Scientist: This site on a MerR-like DNA binding protein from Bacillota mixes aromatic and aliphatic side chains with charged ones. How can a nanobody cover the greasy parts while satisfying their polar neighbours?

The target sequence is: MSKHITNYKPEDFAGLLNVSVKTLQRWDRDKILIAKRTPTDRRYYTYDQYLEFKGVTNDSNTKNNSC

The starting nanobody is: QVQLVESGGGLVQAGGSLRLSCAVSGRTSSIVWTGWFRQAPGKEREFVAGIFKRGGTKYVADSAKGRFTISRDNAKNSVYLQMDSLKPEDTALYYCAALSYSYDESSGKWVASEYWGQGTQVTVSS

The two are predicted to dock like this:
């Protein structure tokens, strides 16, 4: 259970951030949040990209309240 | 809310330099990304450069690589675009943009919001 299962399809990542898939596509096109690509050129997103959004907010609260 | 105020635009000769500033005020703790876009007359708005707050990750558009540098001063809540080796093709209205990510009590979810400045004109003469 120590595996990092952190890759998200665009629909799942959009739901995680409460934005539309079209918003994610625009952000990728505009280089705001660049999607990763599989060898078959399909877009996916990572947990680290999610943390760019979530981690900033958690850091502003407390350092020890991350669990 | 978040407010963005750009400054530093103006008229400059080709080969010259300008430094654009974007001062961010209001609920700045929710800002996760700040960046620059530009729009020349008759063209679509295009990305220039952006920087994430947490890790300081930067991206600069291919058209500006090697000439433009984005940086952030967290103490001043400001983001800067240093523009060197300017060309007439860089003439455009430059917009600061910011992406906020915060908890929305009415929906009970985290929500991303986009904010834009009014723009600052950069004109590069030959």
């Amino acid at each position: 259970m120590s595996k990092h299962i952190t890759n998200y399809k665009p629909e799942d990542f959009a739901g995680l951030l409460n934005v539309s898939v079209k918003t994610l596509q625009r952000w990728d096109r505009d280089k705001i949040l660049i999607a990763k690509r599989t060898p078959t050129d399909r877009r996916y997103y990572t947990y680290d990209q999610y943390l760019e959004f979530k981690g900033v907010t958690n850091d502003s609260n407390t350092k020890n309240n991350s669990c | 809310q978040v407010q963005l105020v750009e400054s530093g635009g103006g008229l400059v000769q080709a080969g010259g330099s300008l430094r654009l500033s974007c001062a961010v005020s209001g609920r700045t703790s929710s800002i996760v990304w700040t960046g620059w876009f530009r729009q020349a007359p008759g063209k679509e708005r295009e990305f220039v450069a952006g920087i994430f707050k947490r890790g300081g990750t930067k991206y600069v558009a291919d058209s500006a690589k090697g000439r433009f540098t984005i940086s952030r001063d967290n103490a001043k809540n400001s983001v800067y675009l240093q523009m060197d080796s300017l060309k007439p093709e860089d003439t455009a209205l430059y917009y600061c943009a910011a992406l906020s990510y915060s908890y929305d009590e009415s929906s009970g979810k985290w929500v991303a919001s986009e904010y834009w400045g009014q723009g600052t004109q950069v004109t590069v003469s030959s």

Colleague: Every structure and outcome here is computed by a prediction model, and none is confirmed by experiment. Numbering is sequential along each chain, with no antibody scheme. Initially, the nanobody's CDR3 lies against target Leu17, Trp27 and Phe53, while Trp33, Phe37 and Phe52 gather around target Ile32.

Scientist: What does p.Gly55Phe/p.Tyr59Asp/p.Tyr101Asp do to the nanobody?

Colleague: Predicted binding is weaker, and the variant has no reliable pose. In the starting design, CDR2's Gly55 grazes target Glu52, Tyr59 meets target Lys31 and Ile34, and CDR3's Tyr101 covers target Leu17 and Phe53. Trading rings for carboxylates probably suits these largely nonpolar contacts badly, though no replacement is isolated.

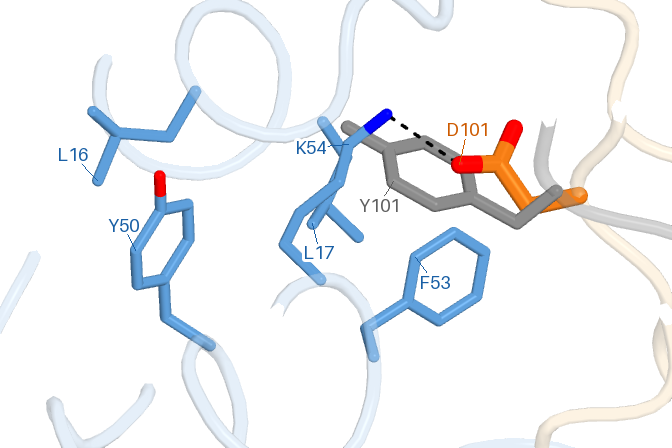
Position 101 in p.Tyr101Asp near target Leu17 and Phe53, with the old side chain gray, the new one orange and target residues blue. Only one of the repeated predictions is pictured each time, with dashes for its possible hydrogen bonds; the text counts only contacts that most of the models share.

Scientist: And p.Phe52Trp/p.Arg54Val/p.Ser102Gly?

Colleague: This is a better predicted binder and becomes the incumbent. Phe52 touches target Ile32 and Glu52; the larger Trp52 reaches Leu33 and Phe53 and hydrogen-bonds to the Ile32 backbone. Val54 gives up arginine's hydrogen bond to the target Leu51 backbone but nestles against Glu52, Gly55, Val56 and Thr57. Position 102 makes no lasting contact either way, so closer CDR2 packing is the likely explanation.

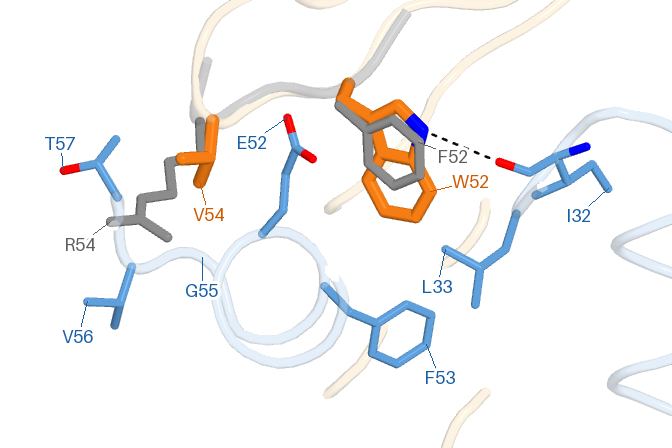
The replacements p.Arg54Val and p.Phe52Trp beside target Ile32, Leu33, Glu52, Phe53 and Val56.

Scientist: How does p.Val54Trp/p.Tyr59Arg/p.Tyr101Arg compare with that?

Colleague: It is far inferior by the score, with no dependable placement. It alters Val54's fit against the target helix, Tyr59's contact with target Ile34, and Tyr101, which in the incumbent also hydrogen-bonds to the target Leu16 backbone. Tryptophan may be too bulky, and Arg101 would bring positive charge near target Lys54.

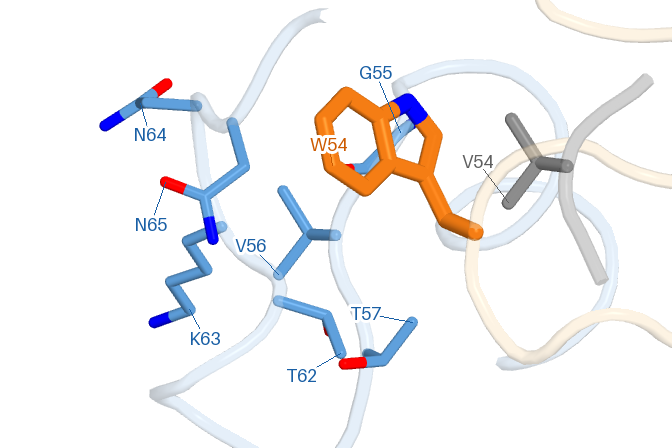
The replacement p.Val54Trp with target Gly55, Val56 and Thr57.

Scientist: What about p.Ala112Tyr alone?

Colleague: Predicted binding is much weaker, and the model cannot settle on a pose. Ala112, in CDR3, sits against target Trp27. I infer that a methyl group fits there and a phenol ring lacks room.

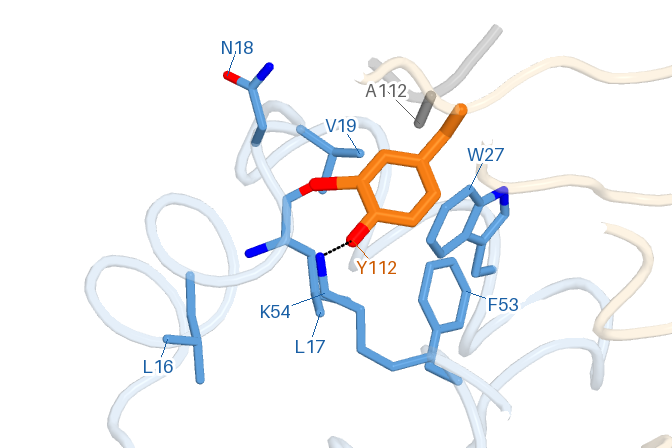
The replacement p.Ala112Tyr among target Leu17, Trp27 and Phe53.

Scientist: Does p.Ser30Ile, in CDR1, matter?

Colleague: It is expected to help, and this variant takes over as incumbent. Ser30 has no steady partner, and Ile30 only brushes target Val56. Elsewhere, Leu99 gains target Ile32, Tyr101 gains Tyr50 and Val111 gains Asn18, while Ala112 leaves Trp27. The benefit may be indirect, since the new side chain's own contact explains little.

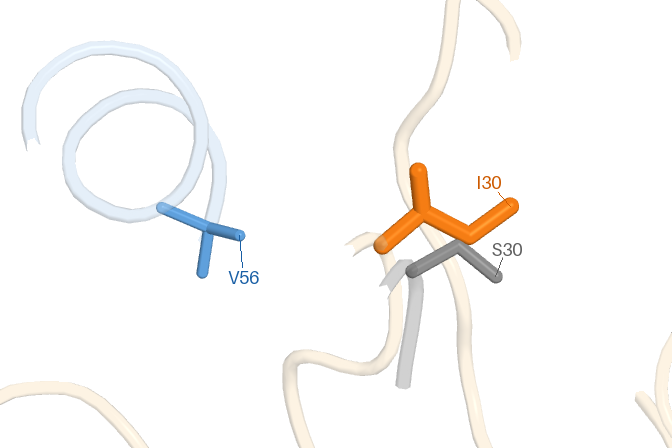
The replacement p.Ser30Ile near target Val56.

Scientist: Next is p.Ile31Pro/p.Tyr59Leu/p.Leu99Pro.

Colleague: That gives a far poorer predicted binder, without a trustworthy pose. The incumbent's Ile31 skims target Val56, Tyr59 meets Lys31 and Ile34, and Leu99 sits among Trp27, Ile32 and Phe53. Prolines could distort the CDR1 and CDR3 backbones, and Pro99 would fill less of that hydrophobic cluster.

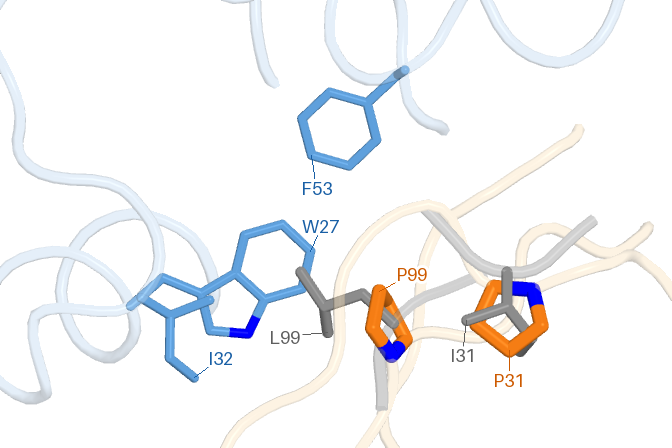
The replacements p.Leu99Pro and p.Ile31Pro, laid onto the earlier design's pose, with target Trp27, Ile32 and Phe53.

Scientist: What happens with p.Trp52Arg/p.Val54Arg/p.Tyr101Trp?

Colleague: Predicted binding falls sharply. Arg52 forms a salt bridge with target Glu52 and a hydrogen bond to the Ile32 backbone, but loses tryptophan's contacts with Leu33 and Phe53. Arg54 leaves target Gly55 and hardly reaches Leu51 and Glu52. Trp101 keeps target Leu17 and Phe53 but loses Tyr50, Lys54 and tyrosine's hydrogen bonds. The new polar interactions apparently cannot repay these losses.

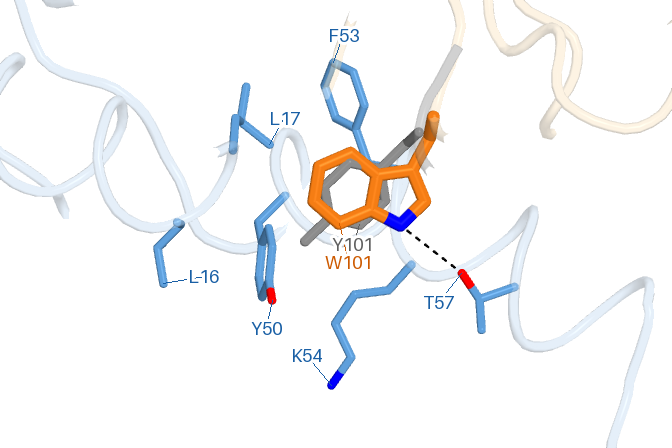
The replacement p.Tyr101Trp beside target Leu16, Leu17, Tyr50 and Phe53.

Scientist: And p.Ile30Tyr/p.Trp33Met/p.Ser107Leu?

Colleague: It is about level by the score, so the incumbent stays. Tyr30 meets target Ser60 instead of Val56, Met33 takes over tryptophan's contact with target Ile32, and position 107 stays off the interface. A flexible nonpolar chain seems adequate at 33, unless gains and losses are cancelling.

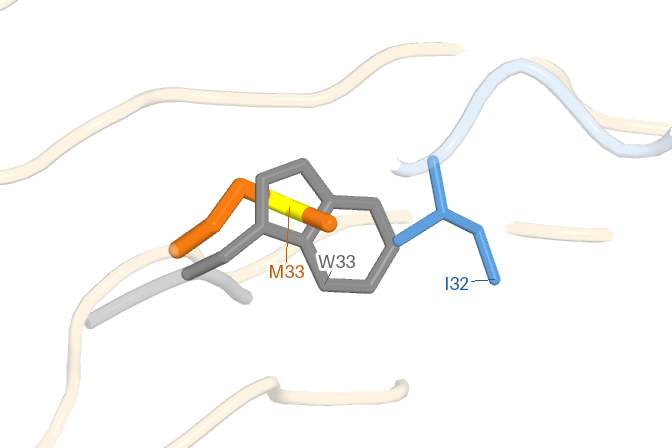
The replacement p.Trp33Met next to target Ile32.

Scientist: What does p.Leu99Gln do by itself?

Colleague: It is expected to hurt badly, and no convincing pose emerges. Glutamine is close to leucine in size, but its amide needs hydrogen-bond partners. The nonpolar faces of target Trp27, Ile32 and Phe53 presumably offer little to replace the water it would shed.

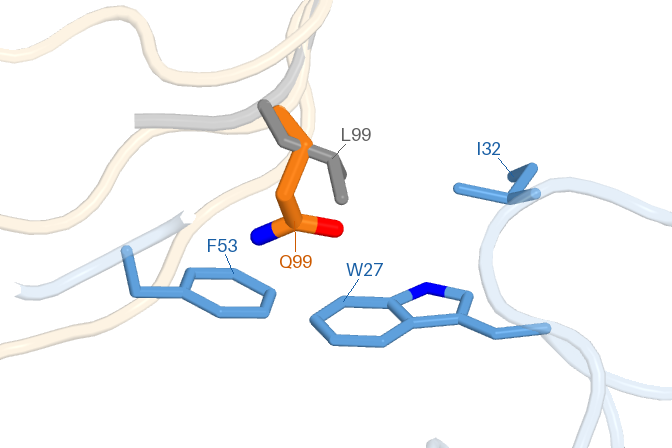
The replacement p.Leu99Gln, laid onto the earlier design's pose, with target Trp27, Ile32 and Phe53.

Scientist: How about p.Gly55Ser/p.Tyr101Phe/p.Trp110Tyr?

Colleague: Predicted binding is much stronger, making this the incumbent. Where the nanobody's Gly55 has no stable contact, Ser55 hydrogen-bonds to target Glu52 through both backbone and side chain. Phe101 gives up target Tyr50 and tyrosine's hydrogen bonds, keeps Leu17, Phe53 and Lys54, and adds Thr57. Tyr110 retains tryptophan's contact with target Thr57 and gains a backbone hydrogen bond to Asn18. Lys109 also reaches target Asn18, and Ala112 reaches Phe53. A hydroxyl suits a carboxylate, but Ser55 cannot be credited separately.

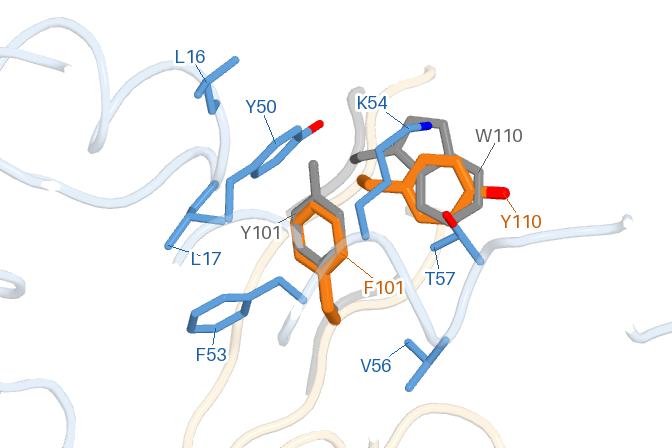
The replacements p.Tyr101Phe and p.Trp110Tyr around target Leu17, Phe53, Lys54 and Thr57.

Scientist: Does p.Val111Ile change anything?

Colleague: Predicted binding is essentially unchanged, and it is not carried forward. Either side chain rests against target Asn18, so the extra carbon seems to find nothing useful in this polar loop.

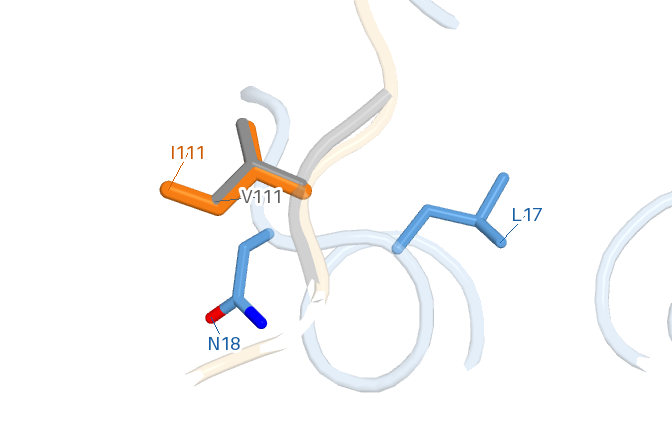
The replacement p.Val111Ile beside target Leu17 and Asn18.

Scientist: And p.Ile31Leu?

Colleague: It is a comparable predicted binder, so Ile31 stays. Both isomers only graze target Val56, which probably makes their branching unimportant.

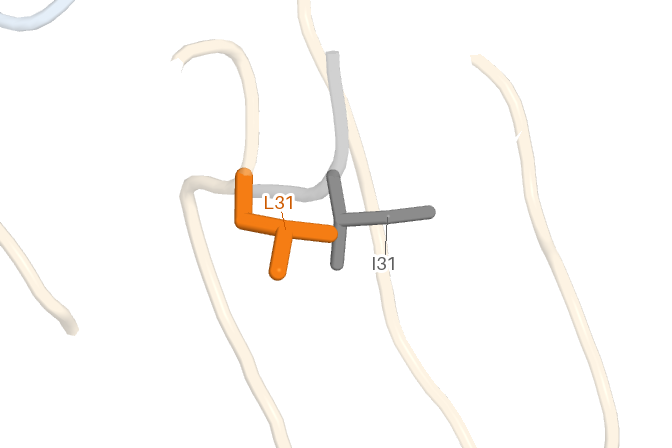
The replacement p.Ile31Leu, with no target residue close enough to be drawn.

Scientist: What of p.Trp52Arg/p.Leu99Phe/p.Glu114Trp?

Colleague: It is greatly inferior by the score, and its placement is uncertain. The incumbent's Trp52 covers target Leu33, Glu52 and Phe53, and Leu99 fills the neighbouring cluster. Glu114, in CDR3, makes a salt bridge with target Arg26 and a hydrogen bond to Trp27. Tryptophan cannot supply that charge, although any of these replacements could be responsible.

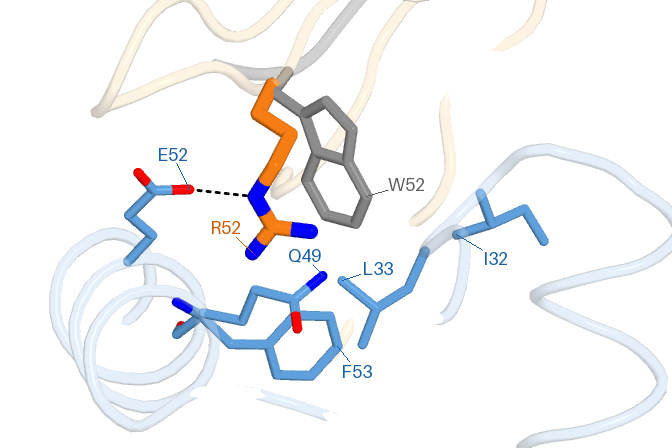
The replacement p.Trp52Arg near target Ile32, Leu33, Glu52 and Phe53.

Scientist: Then p.Leu99Phe/p.Phe101Tyr/p.Tyr110Pro?

Colleague: The combination is expected to hurt considerably. Phe99 keeps target Trp27 and Ile32 but loses Phe53, as does Ala112. Tyr101 keeps phenylalanine's contacts and adds a hydrogen bond to the target Leu16 backbone. Pro110 loses target Thr57 and the backbone hydrogen bond to Asn18. The lost contacts point toward positions 99 and 110.

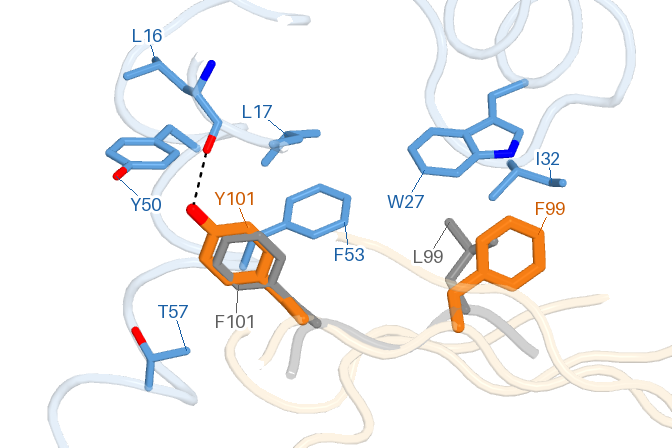
The replacements p.Phe101Tyr and p.Leu99Phe among target Leu16, Leu17, Trp27, Ile32 and Phe53.

Scientist: How does p.Val32Ile/p.Lys53Leu/p.Glu114Tyr fare?

Colleague: It is a much poorer predicted binder. The nanobody's Ile32 keeps valine's contacts with target Phe53 and Val56, while Leu53 loses lysine's faint touch on Val56. Tyr114 leans on target Ile32, abandoning the bonds to Arg26 and Trp27, and other CDR3 contacts drop away. Losing the carboxylate is a plausible cause, though it is not isolated.

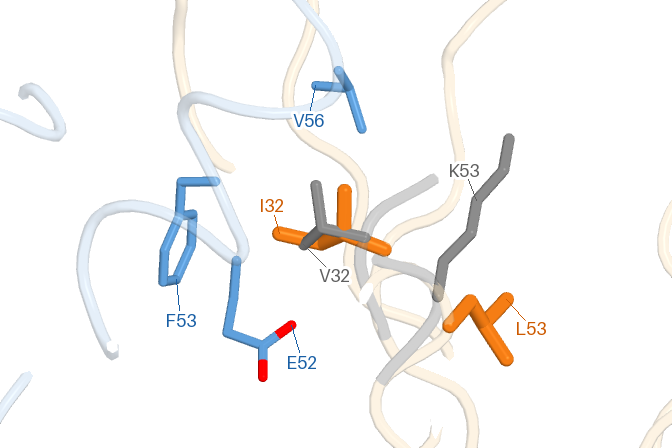
The replacements p.Val32Ile and p.Lys53Leu near target Glu52, Phe53 and Val56.

Scientist: And p.Trp52Arg/p.Val54Leu/p.Ser55Tyr, all in CDR2?

Colleague: Predicted binding is far weaker. Arg52 again pairs with target Glu52 while losing Leu33 and Phe53. Leu54 only skims target Leu51 and Glu52, without valine's contact with Gly55, and Tyr55 loses serine's hydrogen bonds to Glu52. The salt bridge seems a poor substitute for a closely fitted loop.

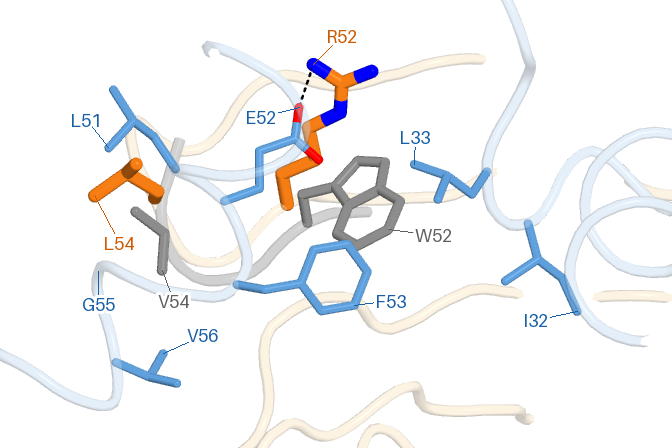
The replacements p.Trp52Arg and p.Val54Leu beside target Leu33, Leu51, Glu52, Phe53 and Gly55.

Scientist: What does p.Phe101Tyr do alone?

Colleague: It is roughly equal by the score, so Phe101 remains. The ring keeps its contacts and the hydroxyl bonds to the target Leu16 backbone, while Lys109 and Tyr110 lose their interactions with target Asn18. This suggests that the earlier large gain owes more to Ser55 or Tyr110, and the large loss involving p.Phe101Tyr to Phe99 or Pro110.

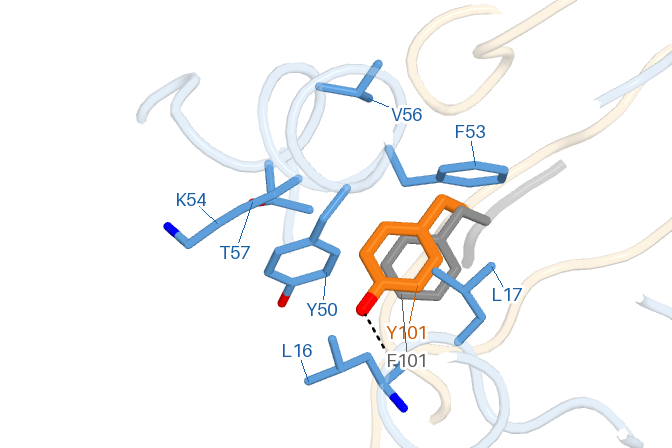
The replacement p.Phe101Tyr with target Leu16, Leu17, Phe53, Lys54 and Thr57.

Scientist: Which design comes out best overall?

Colleague: The one carrying p.Ser30Ile/p.Phe52Trp/p.Arg54Val/p.Gly55Ser/p.Tyr101Phe/p.Ser102Gly/p.Trp110Tyr. It is a far better predicted binder than the start, with a confidently modelled interface.

Its sequence is: QVQLVESGGGLVQAGGSLRLSCAVSGRTSIIVWTGWFRQAPGKEREFVAGIWKVSGTKYVADSAKGRFTISRDNAKNSVYLQMDSLKPEDTALYYCAALSFGYDESSGKYVASEYWGQGTQVTVSS

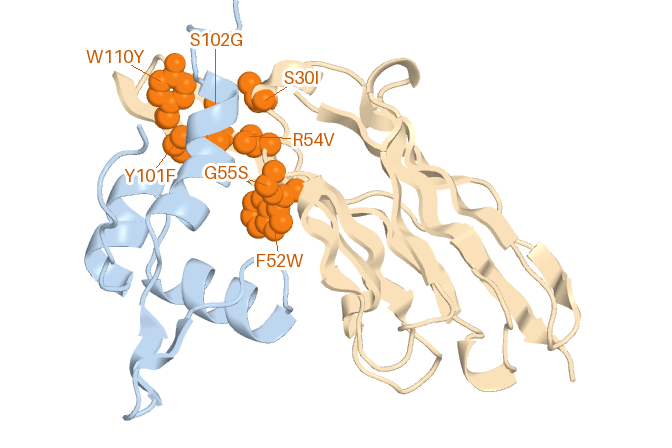
The final complex, with the target pale blue, the nanobody pale orange and side chains that differ from the start as orange spheres.

Scientist: So what does this target want from a binder?

Colleague: The predictions favor fitted nonpolar cover over target Leu17, Trp27, Ile32, Leu33 and Phe53. On the nanobody, that means leucine at 99, tryptophan at 52, phenylalanine or tyrosine at 101 and a small residue at 112, supported by Val32, Trp33 and Phe37. Compact Val54 fits against the target helix, and isoleucine is preferred to serine at 30. Around that core, they favor Ser55 bonding to target Glu52, Glu114 pairing with Arg26, and Tyr110 lying beside Thr57. Conservative changes at 31 and 111 matter little.

The clearest things to avoid are a polar amide at 99 and a large ring at 112. On evidence from combined replacements only, the predictions also disfavor arginine at 52, charge at 101, bulk at 54 or 55, prolines in the contacting loops and loss of the carboxylate at 114.